Sequence Changes in a Helical Minibinder Against a Bacteroidaceae Phage ABA Sandwich Protein

The target site poses a mixed chemical problem. An exposed strand offers greasy side chains that need nonpolar cover, while histidine, lysine and arginine side chains close by call for polar or charged partners. A binder has to serve both needs at once, along one narrow surface. The target is a phage ABA sandwich domain-containing protein from Bacteroidaceae, and the binder is a 72-residue minibinder that makes nearly all its contacts through two helices. All structures and binding outcomes below came from computation; none was measured in a laboratory.

Target sequence: MIVEQFVSFETARMLKEAGFDVPCFNQYTERGTIWHCDCPENFNKSQCVTSCPTQDLAARWLREVYNIDVMVDVYNRDYYVCNVYKNKHLMIIRNIVTSSFEKALEDGLREAIKLIKK

Starting binder sequence: GKSKTEIKMEEAEEELEKKAATHKKAVKKFKDAEENGGDVKKYEKQADEAARKVLEVQAKIKKIAAQLRKEQ

Co-folded model of the target and the binder:
Amino acid sequence: MIVEQFVSFETARMLKEAGFDVPCFNQYTERGTIWHCDCPENFNKSQCVTSCPTQDLAARWLREVYNIDVMVDVYNRDYYVCNVYKNKHLMIIRNIVTSSFEKALEDGLREAIKLIKK
Amino acid sequence: GKSKTEIKMEEAEEELEKKAATHKKAVKKFKDAEENGGDVKKYEKQADEAARKVLEVQAKIKKIAAQLRKEQ
């Protein structure tokens, strides 16, 4: 079944620490479970919870705010490649051995957040 | 027995590993120059050159992967 993919709890906490502030319908509780809310909010304003964006929303925030592009492409029959650019310079190469586009994207997102200076 | 195309894929993957390592080192020098006041333009150019070589190998791998799909 096809469903929307949200960032992992670890990635969501990294996004919070990096200043992610886009309103989301979902949050991670302190225990790492996803909770859906009726109104979009910046849940990162709270000390207790963490915004839970989709992977696509996180990627867009990185692109729009920091000019960081996270690019997943096919590598061969069985694998995906994820490249991370900042200001159009290739900064990080992730040679991900996985059949999952979403796992490759998740790894790329975590590496991309590390390019954000505090 | 591996096909000729499978052998090409293995060779391209080895090339990618080598080019990626070179690129990683070049990016480190670029980042160090930005942080510590070194020659940013020089190391930016070197990192971009290494990146172009990585992108070339990735494009080669995509072509080889397309050929493997046709053979199956």

In the starting model, binder Val27, Phe30 and Lys31 on the first helix covered target Met91, and His23 hydrogen-bonded to the backbone of target Leu90. On the second helix, Ala51 and Leu55 lay against target Leu90, Val54 against target Ile93, and Glu44 and Asp48 hydrogen-bonded to target His89. This design was the first lead.

1. Candidate 1 carried K24Q and F30L, both on the first helix. Lys24 had no steady target contact, whereas Phe30 covered target Met91. Predicted affinity was about unchanged, and the starting design remained the current lead. Leu30 still covered Met91, while binder Gln58 lost its hydrogen bond to target Asn83. Leucine and phenylalanine are both nonpolar, which may be why the exchange cost little.

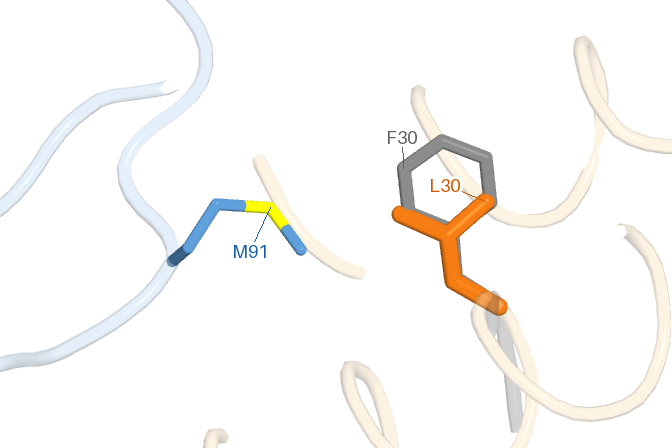
Close-up of F30L beside the target's Met91, with the old side chain gray, the new one orange and the target residue blue. Only one of the repeated predictions is pictured each time, with dashes for its possible hydrogen bonds; the text follows the consensus of the predictions, so the two can differ.

2. Candidate 2 combined M9Q, V27F and K31R on the first helix with V54I on the second. Met9 grazed target Asn76, Val27 and Lys31 lay on target Met91, and Val54 met target Ile93. Predicted affinity fell, so the lead was kept. The model did not settle on a reliable pose, leaving no new contacts to interpret. The larger Phe27 may have crowded the Met91 contact, but the four mutations were not separated.

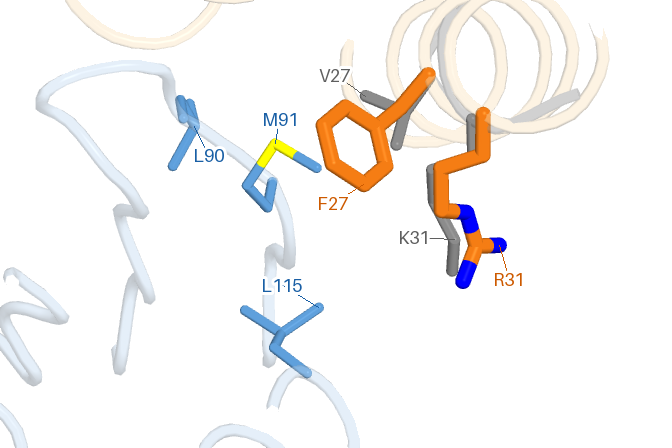
Close-up of V27F and K31R near the target's Leu90, Met91 and Leu115, with the variant laid onto the earlier design's pose.

3. Candidate 3 carried L16Q on the first helix and E44A, D48T and K62R on the second. Leu16 had covered target Tyr75, Glu44 and Asp48 had hydrogen-bonded to target His89, and Lys62 had formed a salt bridge with target Asp73. The prediction was again a fall in affinity, and the lead did not change. No dependable new pose emerged. Ala44 has no polar group to offer His89, a plausible part of the loss, although the other mutations could also have contributed.

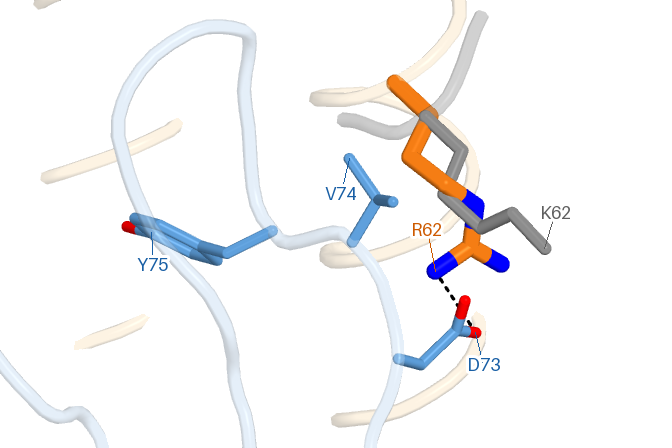
Close-up of K62R near the target's Asp73, Val74 and Tyr75.

4. Candidate 4 brought together E13D on the first helix and D48Q, V54A and I61Y on the second. Glu13 lightly touched target Tyr75 and Asn76; Asp48 hydrogen-bonded to target His89; Val54 and Ile61 covered target Ile93 and Tyr75, respectively. Predicted affinity fell, and this candidate was set aside. Its modelled placement was too uncertain for contacts to be assigned. Ala54 is smaller than valine and may have left Ile93 less covered, but the data do not single it out.

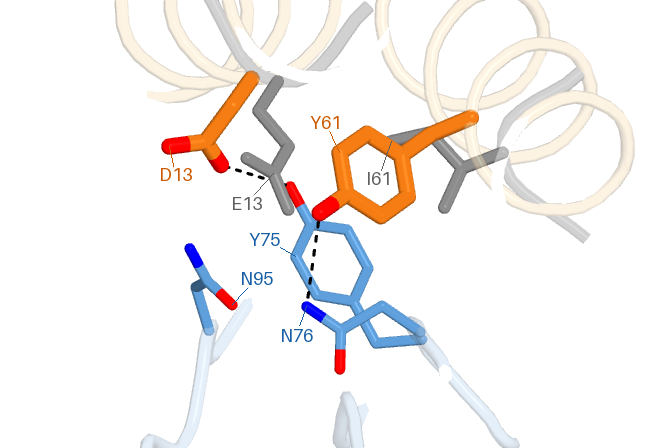
Close-up of E13D and I61Y near the target's Tyr75, Asn76 and Asn95.

5. Candidate 5 carried E13Q, A20L and V27I on the first helix and L55A on the second. Glu13 had slight contact with target Tyr75 and Asn76, Ala20 had slight contact with target Ile93, Val27 covered target Met91, and Leu55 covered target Leu90. Once more predicted affinity fell, and the current lead stood. The new side chains could not be placed with confidence. Trimming Leu55 to alanine removes nonpolar surface facing Leu90, one possible reason among several.

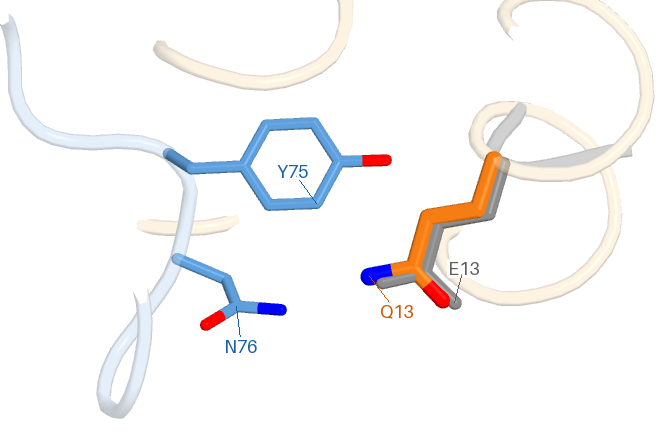
Close-up of E13Q near the target's Tyr75 and Asn76, with the variant laid onto the earlier design's pose.

6. Candidate 6 carried E17A, F30L, K31L and E35W, all on the first helix. Glu17 and Glu35 had no steady target contact, while Phe30 and Lys31 both lay on target Met91. Predicted affinity rose sharply, and this candidate became the current lead. The binder shifted on the target. Leu31 now covered Met91 and Leu115, Trp35 lay against Lys117 and hydrogen-bonded to it through its own backbone, and binder Glu34 formed a salt bridge with target Lys86. Binder Lys62 gained target Tyr75, while Leu16 lost it; His23 lost its packing on Leu90, and Gln58 its bond to Asn83. The added nonpolar and aromatic surface probably helped, but the gain belongs to the set.

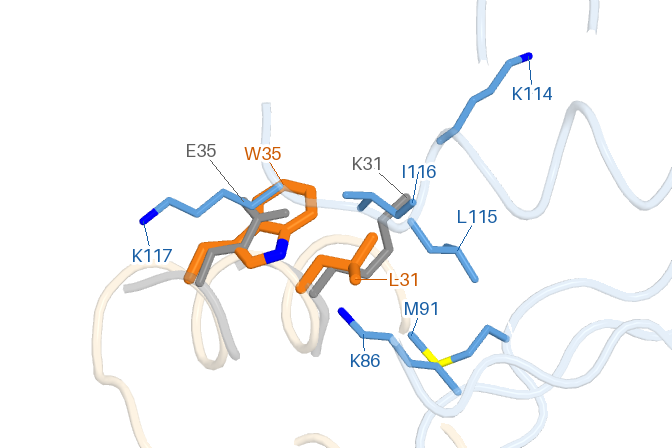
Close-up of E35W and K31L near the target's Lys86, Met91, Lys114, Leu115, Ile116 and Lys117, with the old binder laid onto the new pose.

7. Candidate 7 tested L31W on the first helix with L55G on the second. In the lead, Leu31 covered target Met91 and Leu115, and Leu55 covered target Leu90. Predicted affinity fell sharply, so the lead was retained. No trustworthy pose showed where Trp31 went. Gly55 has no side chain with which to cover Leu90, which may account for part of the drop.

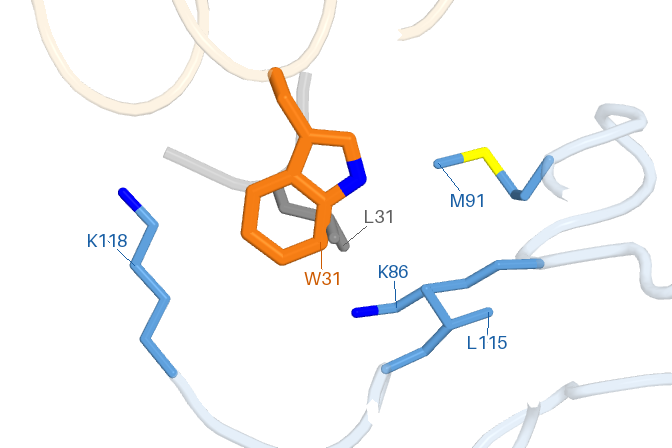
Close-up of L31W near the target's Lys86, Met91, Leu115 and Lys118.

8. Candidate 8 paired E44K with V54I, both on the second helix. Glu44 hydrogen-bonded to and lay against target His89, and Val54 covered target Ile93. A sharp fall in predicted affinity left the lead in place. The new contacts remained unresolved. Lys44 reverses the charge next to His89, a likely disadvantage, though V54I changed at the same time.

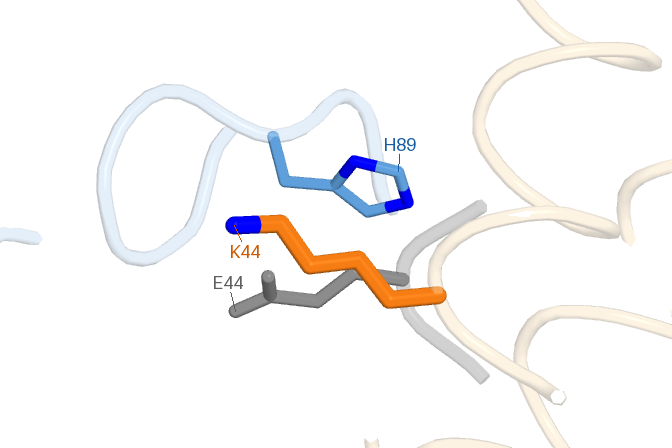
Close-up of E44K near the target's His89.

9. Candidate 9 carried L30F and E34Q on the first helix. Leu30 covered target Met91, and Glu34 formed a salt bridge with target Lys86. Predicted affinity dropped sharply, and the lead was unchanged. Phe30 touched both His89 and Met91, and binder Ile61 gained target Tyr75, but Gln34 made no steady contact and Leu31 lost target Leu115. Neutral glutamine cannot replace the salt bridge to Lys86, which may explain some of the loss.

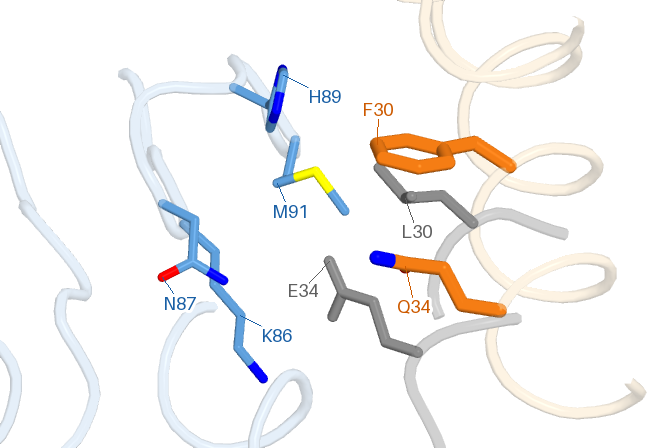
Close-up of L30F and E34Q near the target's Lys86, Asn87, His89 and Met91.

10. Candidate 10 joined V27W on the first helix to A51S, V54I and Q58F on the second. Val27 covered target Met91, Ala51 target Leu90, and Val54 target Ile93; Gln58 only grazed target Ile93 and Asn95. The computed result was a sharp fall in affinity, and the lead held. A settled pose was lacking. Trp27 is far bulkier than valine and may not have fitted, but no single mutation can be blamed.

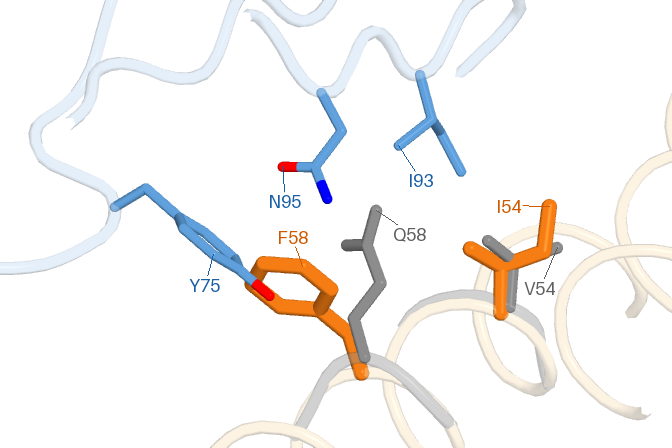
Close-up of Q58F and V54I near the target's Tyr75, Ile93 and Asn95, with the variant laid onto the earlier design's pose.

11. Candidate 11 carried T22A and W35E on the first helix. Thr22 had no steady target contact; Trp35 lay on target Lys117 and hydrogen-bonded to it through the binder backbone. Predicted affinity fell sharply, and the lead was not replaced. Ala22 also touched nothing steadily, while Glu35 formed a salt bridge with Lys117. That charge pairing apparently did not make up for the lost aromatic surface.

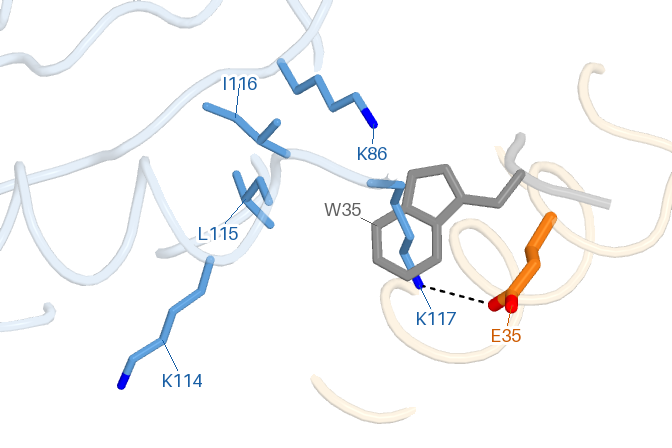
Close-up of W35E near the target's Lys86, Lys114, Leu115, Ile116 and Lys117.

12. Candidate 12 carried H23Y and V27F on the first helix and D48T and Q58K on the second. His23 hydrogen-bonded to the backbone of target Leu90 and packed on Met91 and Ile93; Val27 covered Met91; Asp48 bonded to and lay on target His89; Gln58 grazed target Ile93 and Asn95. Again predicted affinity fell sharply, with no change of lead. The modelled contacts were unreliable. Thr48 lacks the negative charge Asp48 placed beside His89, a possible contributor within this group of four.

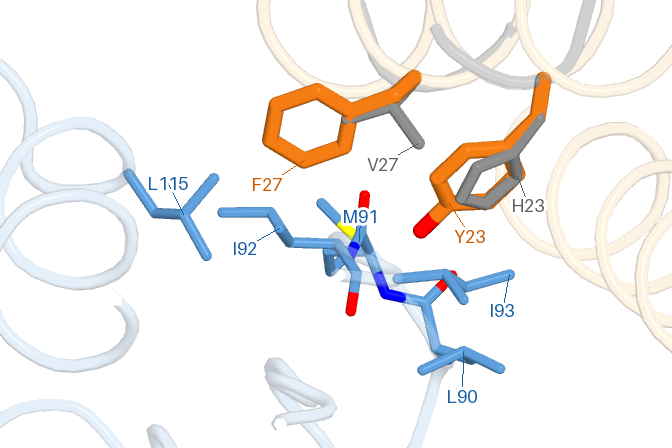
Close-up of H23Y and V27F near the target's Leu90, Met91, Ile92, Ile93 and Leu115, with the variant laid onto the earlier design's pose.

13. Candidate 13 combined E34K on the first helix with L55K on the second. Glu34 formed a salt bridge with target Lys86, and Leu55 covered target Leu90. Predicted affinity fell sharply, so the lead stayed. No firm pose was obtained. Lys34 would bring a like charge towards Lys86, a probable penalty, though L55K may have added its own.

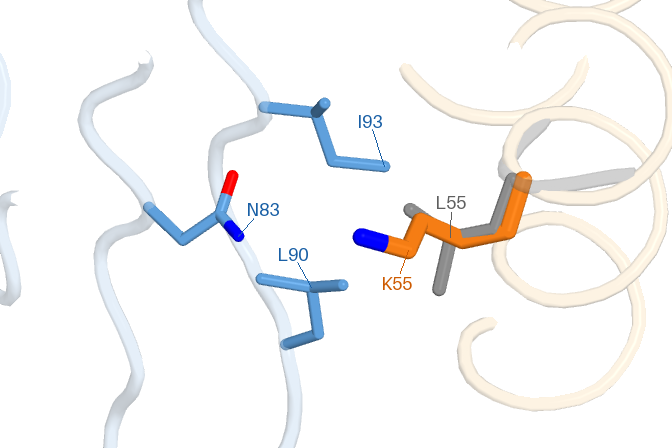
Close-up of L55K near the target's Asn83, Leu90 and Ile93, with the variant laid onto the earlier design's pose.

14. Candidate 14 carried E13K on the first helix and Q58Y on the second. Glu13 had no steady target contact in the lead, and Gln58 only grazed target Ile93 and Asn95. Predicted affinity rose, and this candidate became the current lead. Tyr58 lay against Ile93 and Arg94, Lys13 still made no steady contact, and binder Lys62 lost target Tyr75. The broader aromatic side chain at position 58 is the likelier source of the gain, although E13K was not tested apart from it.

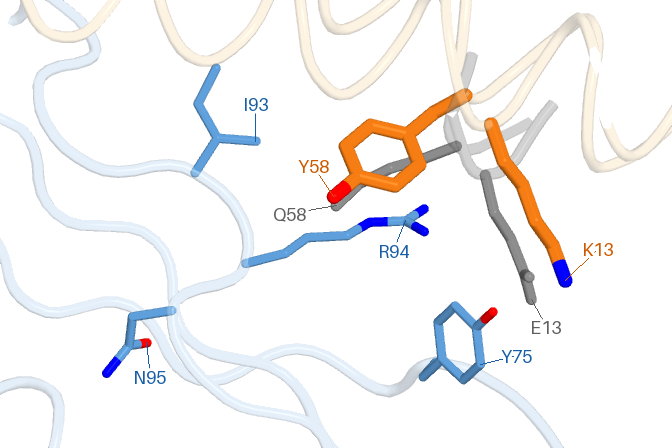
Close-up of Q58Y and E13K near the target's Tyr75, Ile93, Arg94 and Asn95.

15. Candidate 15 paired V27R on the first helix with E44L on the second. Val27 covered target Met91, and Glu44 hydrogen-bonded to and lay against target His89. The predicted affinity fell sharply, and the lead was kept. Its binding pose could not be trusted. Arg27 puts a charge where a nonpolar side chain had met Met91, a plausible cause that E44L prevents from being isolated.

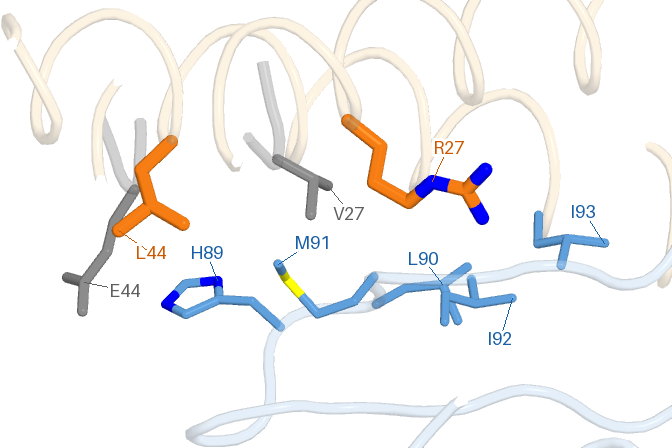
Close-up of V27R and E44L near the target's His89, Leu90, Met91, Ile92 and Ile93.

16. Candidate 16 carried L31V on the first helix and D48E, L55F and Y58K on the second. Leu31 covered target Met91 and Leu115, Asp48 bonded to and lay on target His89, Leu55 covered target Leu90, and Tyr58 lay against target Ile93 and Arg94. Predicted affinity fell sharply, leaving the lead as it was. The replacements had no clear modelled positions. Lys58 would place a like charge near Arg94, one possible reason among the four mutations.

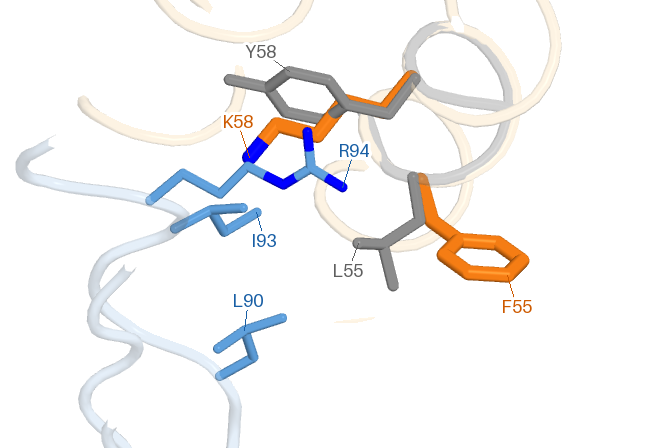
Close-up of L55F and Y58K near the target's Leu90, Ile93 and Arg94, with the variant laid onto the earlier design's pose.

17. Candidate 17 carried V27I and L31Y on the first helix and L55M and Y58I on the second. Val27 covered target Met91, Leu31 target Met91 and Leu115, Leu55 target Leu90, and Tyr58 target Ile93 and Arg94. Predicted affinity fell sharply, and the mutations were not carried forward. Ile27 kept Met91, and Met55 touched Leu90 and Ile93, but Tyr31 had no steady contact and Ile58 only grazed Tyr75 and Ile93. Binder Lys62 gained a hydrogen bond to the backbone of Tyr75 and packed on it, while Glu34 lost its salt bridge to Lys86 and Trp35 its backbone bond to Lys117. Lost cover at positions 31 and 58 may have outweighed the gains.

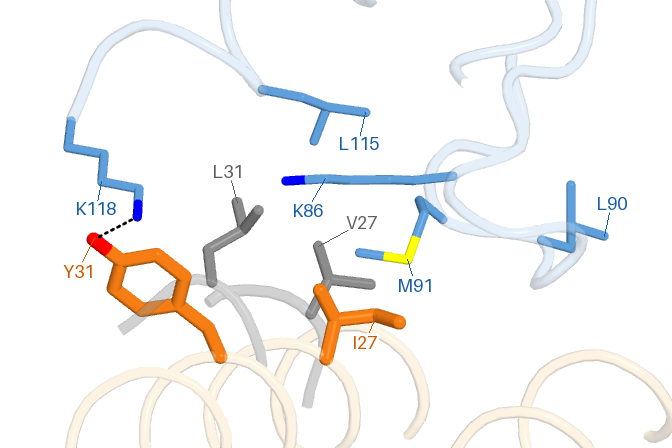
Close-up of L31Y and V27I near the target's Lys86, Leu90, Met91, Leu115 and Lys118.

The best design overall was candidate 14, which differed from the start by E13K, E17A, F30L, K31L, E35W and Q58Y. Its predicted affinity was far above that of the starting design, and its modelled interface was confident.

Final binder sequence: GKSKTEIKMEEAKEELAKKAATHKKAVKKLLDAEWNGGDVKKYEKQADEAARKVLEVYAKIKKIAAQLRKEQ

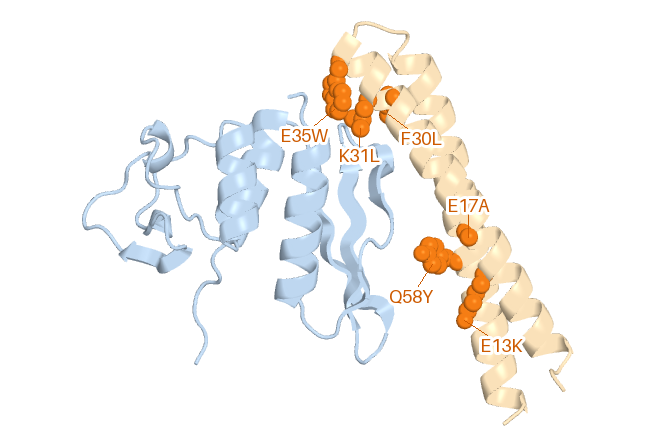
The whole final complex, with the target in pale blue, the binder in pale orange and the side chains that differ from the start as orange spheres.

Taken together, the predictions favor a nonpolar core matched to the target strand. Binder Val27, Leu30 and Leu31 cover Met91, with Leu31 also reaching Leu115; Ala51 and Leu55 cover Leu90, and Val54 covers Ile93. At positions 27, 54 and 55, every tested replacement, larger or smaller, came with a predicted loss, but always alongside other mutations. Leu30 is less clear-cut: it was about neutral in candidate 1, and its reversal to phenylalanine was tested only with E34Q.

Around that core, the predictions favor aromatic side chains at positions 35 and 58, where Trp35 meets Leu115, Ile116 and Lys117 and Tyr58 meets Ile93 and Arg94. An aromatic ring at 58 was not sufficient in every setting, since Q58F appeared in a losing combination. They also favor acids at 34, 44 and 48, facing Lys86 and His89, and His23 bonded to the Leu90 backbone. The changes to avoid are lysine at 34, 44, 55 or 58, arginine at 27, and the loss of side-chain cover at 55. Because most mutations were tested together, these are leanings to check one at a time, not settled rules.